Edits to a minibinder against a Maribacter nuclear transport factor 2 family protein

The target is a nuclear transport factor 2 family protein from Maribacter.

Target sequence: MRRLFTTILLVSFLCSFSQTQEEAVKNTVDSFFESFHGRDAKGMQKWIHKDAVLRRTAPNENGIQALRVQNFDDLINGVASIPETTLFEEKLLSYTVQVDGPLAHVWTPYEFWMDNKLHHAGANSIQLFLEDGVWKIIYLVDSRTVEGATD

Starting binder sequence: MSEVELGIDKVLRALEFLPMFAYVESDEDGVITGTFKDEDGEKATIEASYNPDDNVVEMVFSDNVPDSYKKLAVAVFKKLMGLEVKEVEE

A model of the two together, with the target as the first chain:
Amino acid sequence: MRRLFTTILLVSFLCSFSQTQEEAVKNTVDSFFESFHGRDAKGMQKWIHKDAVLRRTAPNENGIQALRVQNFDDLINGVASIPETTLFEEKLLSYTVQVDGPLAHVWTPYEFWMDNKLHHAGANSIQLFLEDGVWKIIYLVDSRTVEGATD
Amino acid sequence: MSEVELGIDKVLRALEFLPMFAYVESDEDGVITGTFKDEDGEKATIEASYNPDDNVVEMVFSDNVPDSYKKLAVAVFKKLMGLEVKEVEE
């Protein structure tokens, strides 16, 4: 009984210490998008490295995919300015996480919904760096490959 | 392009990562156009320019811009620019 109780206690304690870096990386991505949905500019900035890069691939006026250059401040200011009467959600459909030391990559197919209708879809390619014990986004590229869905 | 017109372009580009615009462009006259597709896949546009005489942002909406998108664009521009918005007919 004492040996089994001690063994159970030690395993429980070790499990508490064994949070994976993959879970920590996913938590950064989820926390960023939680702040995004909440229009929380300071919350979004918390999870982004100061030198983070933002890019997008999307159709140009001729329908040809082009690489767009943006910065996170423009995104954050725009999102924080959306009135609460406008409903929006970026739904992350799945997560593929890779970690090597202080570097991580997350692939998340997404759907963007506005006012309860699918507006567009694609995928996020997100790179993260472990800085002072915190995973921060250093590169975000999304694709916009599916426009407006039927019901 | 004036500092106000550059501010308008930044607002439109920020909204490009959101539902309103697939892309944003500007012309030599400082007119800034955000483009998206409507529910039928047809091109829709919101044009914005600064009128210094009245100190307002003038907006032109294509016929297929939903009222909800018009209201959203007006609200965001007012909040980010601190300027009144005037809808103008083509």

All structures and effects described here come from computation, and none has been measured in an experiment.

The first mutant pairs R13L with K79I, and it ranks far worse than the starting design. Both edits swap a basic residue in a binder helix for a hydrophobic one. Arg13 only grazes target Gln70, while Lys79 hydrogen-bonds to the backbone of target Ala80 and lies against Ser81. Isoleucine cannot make that side-chain bond, but the mutant has no reliable binding pose, so the cause stays uncertain.

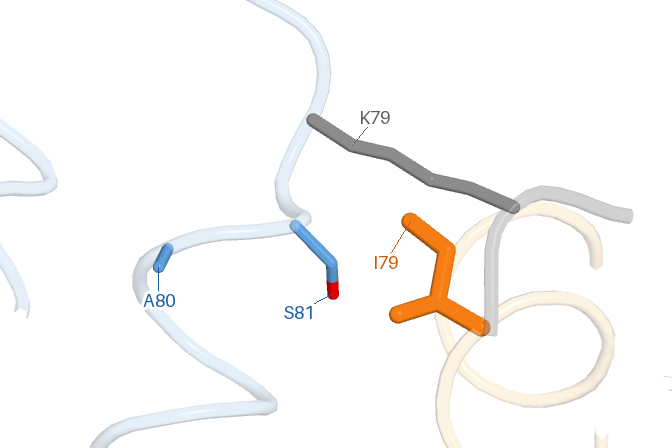
K79I beside target Ala80 and Ser81, with the old side chain in gray, the new one in orange and target residues in blue. Here and below, any dashes link polar atoms that lie close in one sampled model; the description keeps to bonds found in a majority of the models.

With R13Y and A22E, the predicted effect is negative. Ala22, in the binder's first strand, hydrogen-bonds through its backbone to target Arg68, which glutamate could in principle do too. The model cannot place this mutant with confidence, and the contacts do not explain the loss.

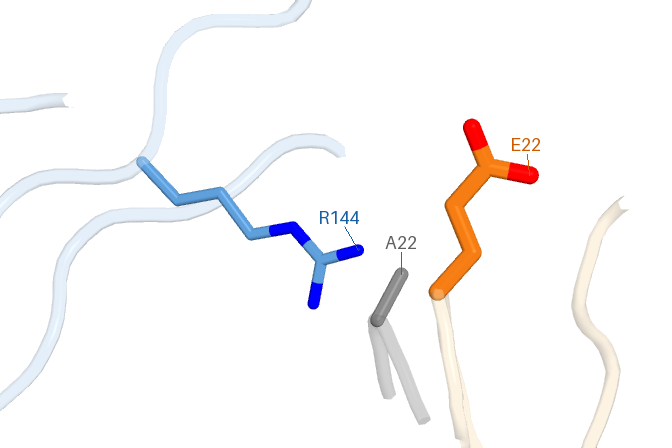
A22E with target Arg144.

Y69R alone ranks about level with the incumbent, which is still the starting design. Tyr69, in the binder's second helix, rests on target Met114 and hydrogen-bonds to His119. Arginine keeps the Met114 contact and trades the hydrogen bond for a salt bridge to target Asp151. The exchange appears to be even, and the edit is not kept.

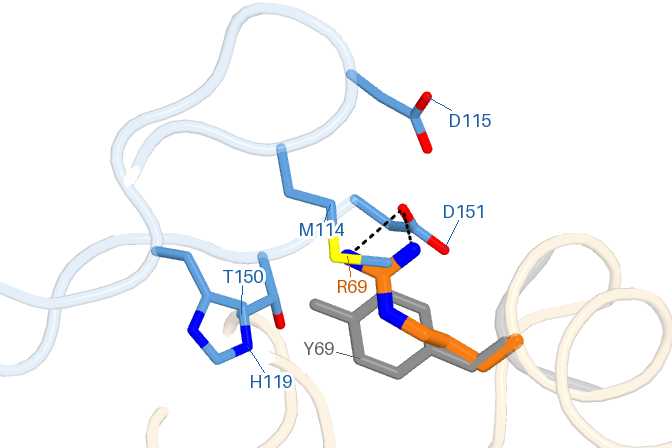
Y69R among target Met114, Asp115, His119, Thr150 and Asp151.

L72G with A75L is expected to reduce affinity sharply. In the incumbent, Leu72 nestles against target Ile82, Pro83 and Thr86, and Ala75, one turn along the helix, meets Pro83. Glycine removes a hydrophobic side chain and may loosen the helix, while leucine adds bulk at a close contact. Either could be responsible, as no dependable pose emerges.

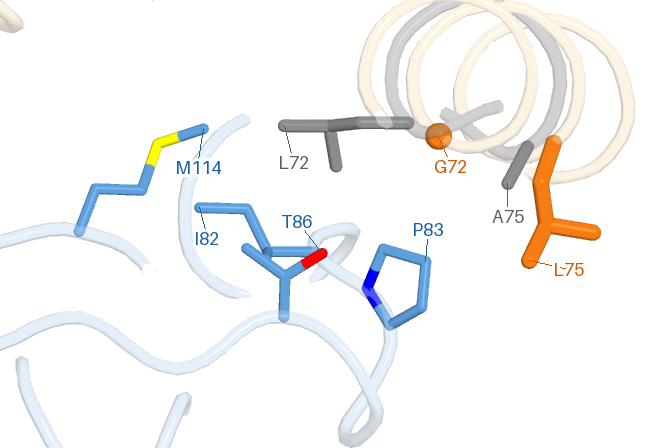
L72G and A75L, laid onto the earlier design's pose, near target Ile82, Pro83, Thr86 and Met114.

The mutant carrying K71E and L80G outperforms the incumbent in silico and replaces it. Binder Lys71 has no stable partner, and Glu71 just reaches target Pro83 and Thr85. Binder Leu80 presses on target Asn77 and Ser81, which glycine hardly touches. The pose shifts, and binder Phe17 leaves target Gln70 and gains Gly78 and Val79. Removing the leucine may let the binder settle differently against this target helix, though the two edits cannot be separated.

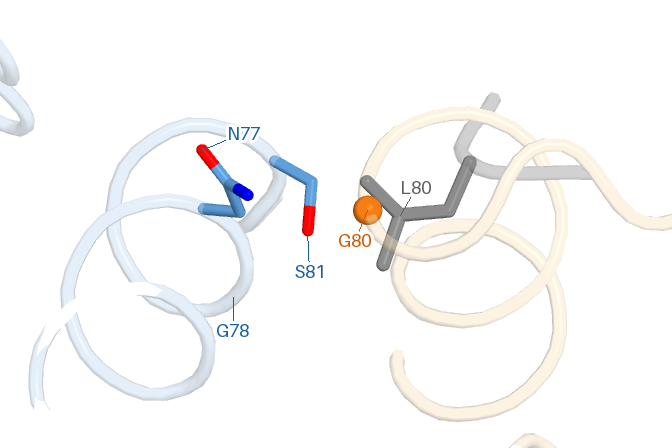
L80G opposite target Asn77, Gly78 and Ser81.

Y69R, made on this new incumbent, ranks worse. Arginine preserves the tyrosine's contact with target Met114, and this time its salt bridge goes to Asp115, with none to Asp151. A single bridge may not repay the loss of the aromatic ring in this pose, so Tyr69 stays.

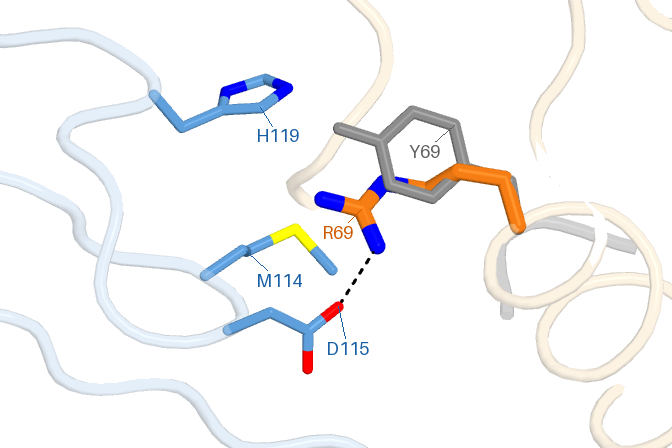
Y69R with target Met114, Asp115 and His119.

Together, A75S and M81Y are predicted to be helpful, and both are carried forward. Binder Ser75 keeps alanine's contact with target Pro83 and adds a hydrogen bond to the backbone of target Ser81, a good use for a small hydroxyl at close quarters. Binder Tyr81 lies on target Asp74, as the methionine does. Backbone hydrogen bonds also form from binder Met20 to target His119 and from binder Gly80 to target Ser81. The gain belongs to the pair.

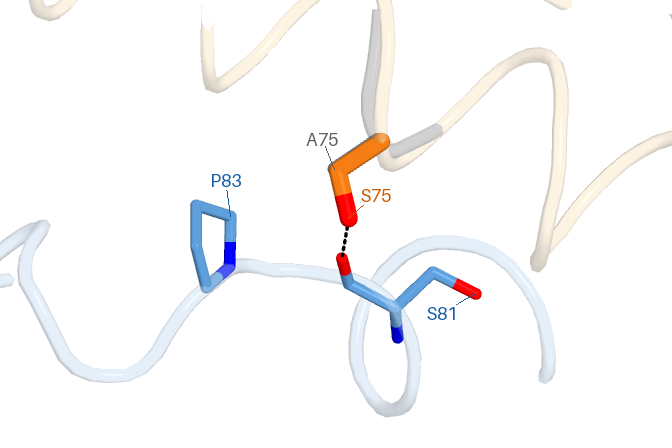
A75S beside target Ser81 and Pro83.

For R13E with E71Q, the predicted effect is strongly negative. In the current incumbent, Arg13 forms a salt bridge with target Asp74, and glutamate turns that attraction into a meeting of like charges. Binder Glu71 sits against target Pro83 and hydrogen-bonds to Thr85, whereas glutamine only brushes them. The charge reversal is the likelier culprit, but both edits give up contacts.

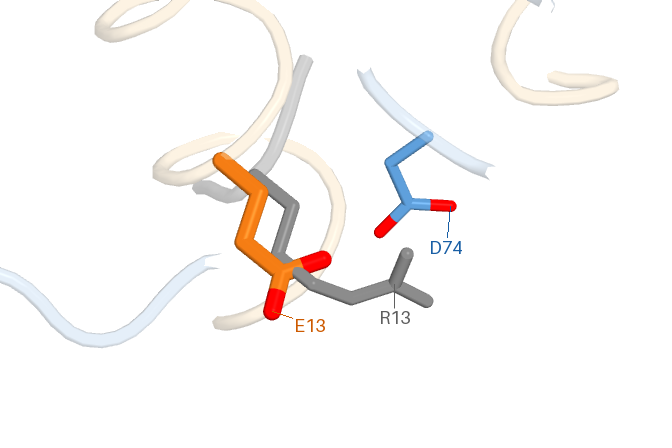
R13E facing target Asp74.

R13H combined with G80F also ranks far below the incumbent. Histidine is shorter than arginine and mostly neutral, making it a poor partner for target Asp74. Phenylalanine puts a large ring where the backbone of binder Gly80 comes close enough to bond with target Ser81. Lost charge and crowding are both plausible, though there is no trustworthy pose to check them against.

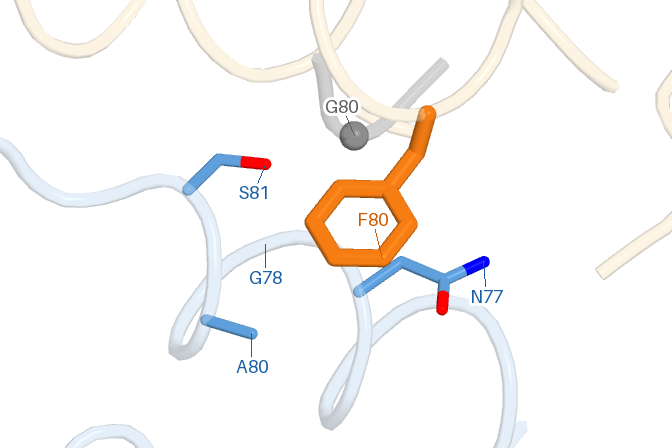
G80F near target Asn77, Gly78, Ala80 and Ser81.

Y69R, now on the background containing Ser75 and Tyr81, is expected to enhance affinity and joins the incumbent. Where tyrosine offers only packing on target Met114, arginine keeps that contact and forms salt bridges with both Asp115 and Asp151. Binder Phe36 also comes to rest on target Asp151, and binder Lys37 bonds to it backbone to backbone. The same edit has been neutral, harmful and helpful in the predictions, which suggests that it pays when the surrounding structure lets it engage both aspartates.

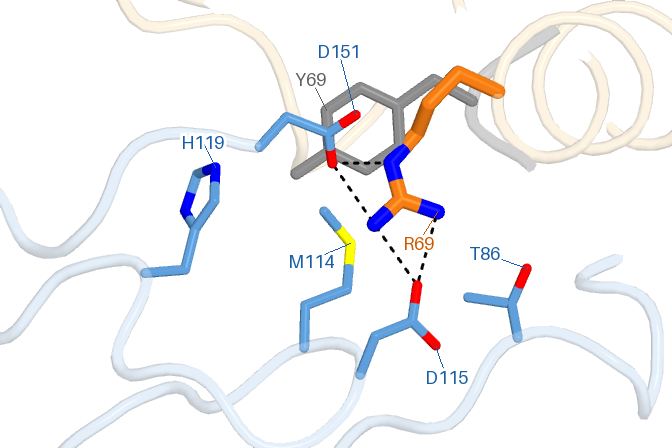
Y69R among target Thr86, Met114, Asp115, His119 and Asp151.

The mutant with R69N and E71K underperforms in silico by a wide margin. Asparagine, short and uncharged, holds no lasting contact with the target, so both salt bridges go, along with the hold of binder Phe36 and Lys37 on target Asp151. Lys71 loses glutamate's hydrogen bond to target Thr85 and only skims Pro83. The result fits the idea that Arg69 secures the acidic patch, although the other edit may contribute.

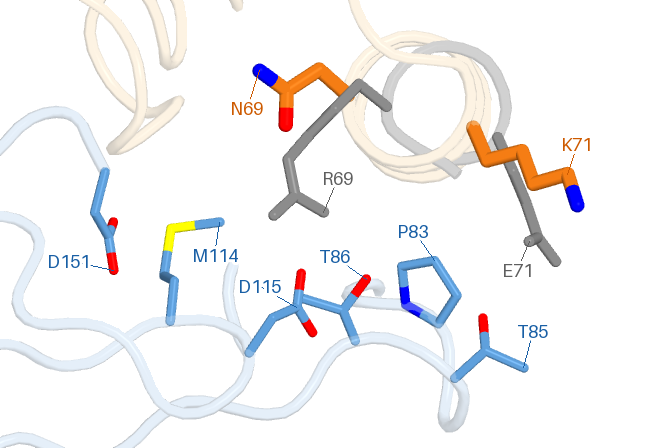
R69N and E71K with target Pro83, Thr85, Thr86, Met114, Asp115 and Asp151.

F17S with S75L is predicted to be harmful. Phe17, in the binder's first helix, covers target Leu75, Gly78, Val79 and Ile82, while serine meets only Asp74. At binder position 75, leucine still touches target Pro83 but has no hydroxyl for the backbone of Ser81. Packing is lost at one site and a hydrogen bond at the other, and either could matter.

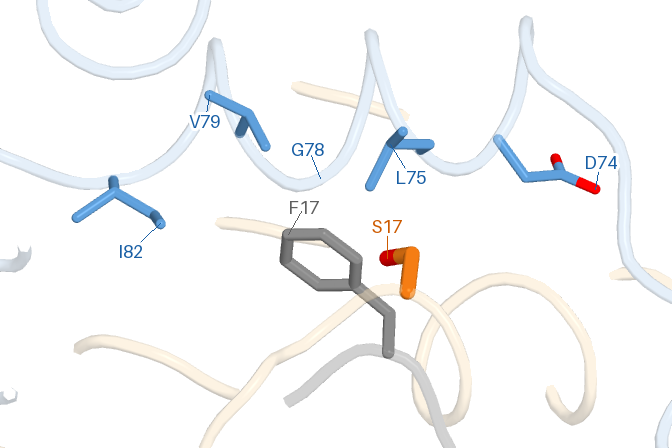
F17S with target Asp74, Leu75, Gly78, Val79 and Ile82.

Pairing F17N with S75Y gives a mutant that ranks much worse. Asn17 hydrogen-bonds to target Gln70 but keeps only target Leu75 among the phenylalanine's partners. Binder Tyr75 contacts target Pro83 and again forfeits the bond to Ser81. Several contacts with target Asp151 also vanish, so the disturbance seems to spread beyond the edited sites.

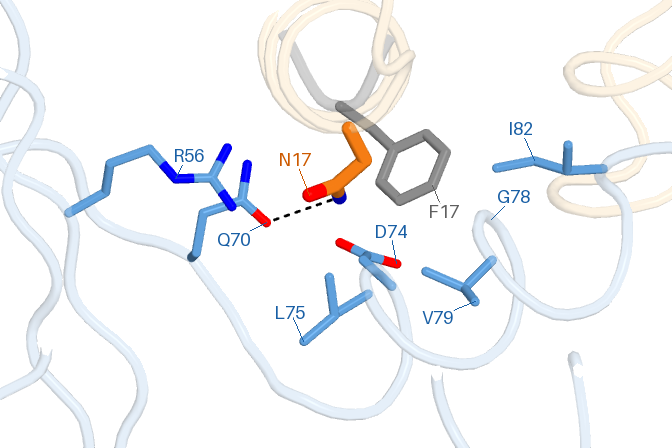
F17N among target Arg56, Gln70, Asp74, Leu75, Gly78, Val79 and Ile82.

R69L and L72E together have a large negative predicted effect. Leucine cannot form the arginine's salt bridges to target Asp115 and Asp151, and glutamate brings a charge to where binder Leu72 meets the hydrophobic target Ile82. Each looks mismatched to its surroundings, but that is an inference, since the mutant's placement is unreliable.

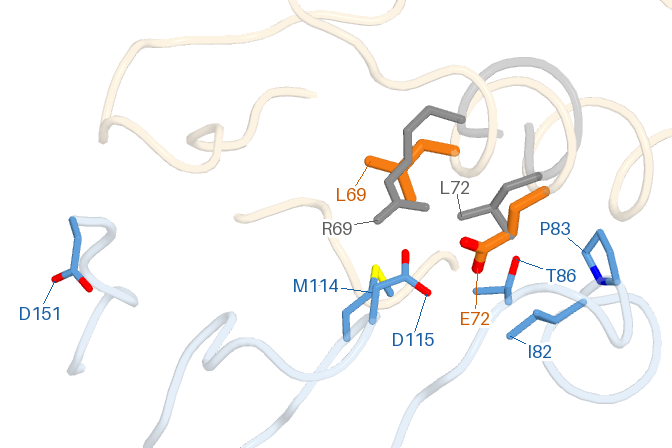
L72E and R69L near target Ile82, Pro83, Thr86, Met114, Asp115 and Asp151.

On its own, F17M ranks worse than the incumbent. Methionine stays on target Leu75 but gives up Gly78, Val79 and Ile82 in favor of Gln70 and Asp74. The salt bridge from binder Glu16 to target Arg68 is lost as well. Hydrophobic character alone is apparently not enough to stand in for the phenylalanine.

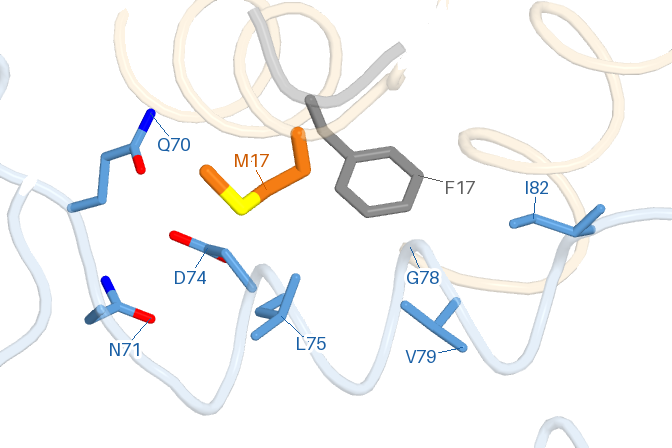
F17M among target Gln70, Asn71, Asp74, Leu75, Gly78, Val79 and Ile82.

L12K with F17Q is expected to enhance affinity, and this mutant becomes the incumbent. Neither leucine nor lysine at binder position 12 has a persistent target contact. Gln17 lies on target Asp74 and Gly78, covering less than the phenylalanine, and the Glu16 salt bridge goes again. Meanwhile binder Pro19, Met20 and Leu72 gain contacts with target Ile82, Met114 and Pro83, respectively. Tighter neighboring packing may make up the difference, but the contacts do not fully explain the gain, and Lys12 could be acting indirectly.

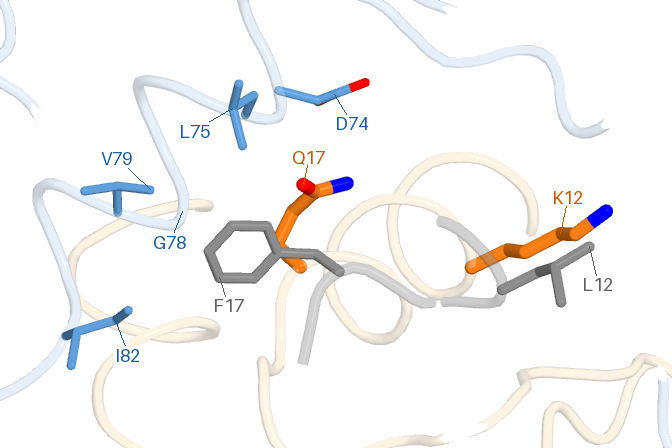
F17Q and L12K, with target Asp74, Leu75, Gly78, Val79 and Ile82.

E25Q with K79D is predicted to be harmless, with no clear benefit, and the incumbent stands. Glutamine in the binder's first strand replaces a like-charge approach to target Glu61 with a hydrogen bond. At binder position 79, lysine and aspartate both make only glancing contact with target Ser81. Perhaps the repulsion costs little, or the two edits offset each other.

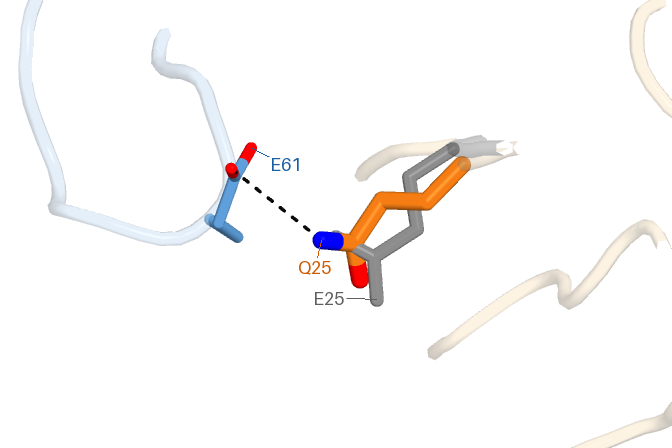
E25Q beside target Glu61.

The best design overall carries L12K, F17Q, Y69R, K71E, A75S, L80G and M81Y. It ranks far better than the start, and its interface is predicted with confidence.

Final binder sequence: MSEVELGIDKVKRALEQLPMFAYVESDEDGVITGTFKDEDGEKATIEASYNPDDNVVEMVFSDNVPDSRKELAVSVFKKGYGLEVKEVEE

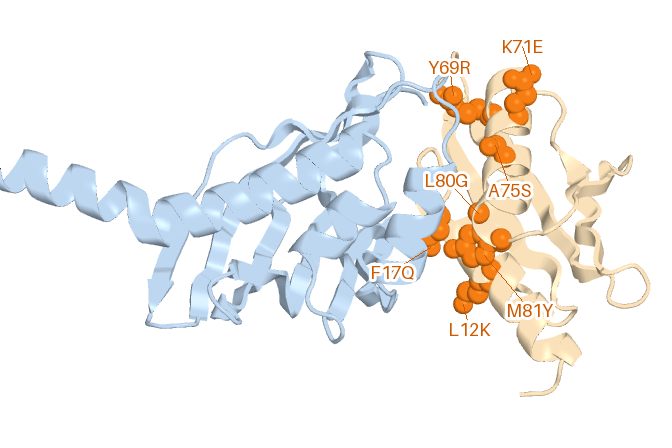
The final complex, with the target in pale blue, the binder in pale orange and the side chains that differ from the start as orange spheres.

The predictions favor a binder that meets the target's aspartates with arginines: Arg13 for Asp74, and Arg69 for Asp115 and Asp151, provided it reaches both and lets binder Phe36 and Lys37 engage Asp151. Between these sites they favor hydrophobic packing, with binder Pro19, Met20 and Leu72 covering target Ile82, Pro83, Phe112 and Met114. The backbones of binder Met20 and Phe21 add hydrogen bonds to target His119 and Arg144.

Around target Asn77 and Ser81, the modelled preference is for small residues, with Ser75 and Gly80 making close hydrogen bonds, while binder Tyr81 bonds to target Asp74. Binder position 17 follows no simple rule: phenylalanine ranks above methionine, yet glutamine with Lys12 ranks higher still. Glu71 is retained, though it is not among the final contacts.

The predictions argue against an acidic residue facing target Asp74, losing the arginine at binder position 69 once it is doubly bridged, glycine or glutamate at 72, and bulky side chains at 75 or 80. These warnings rest on paired edits, so they are firmer for the combinations than for any single residue.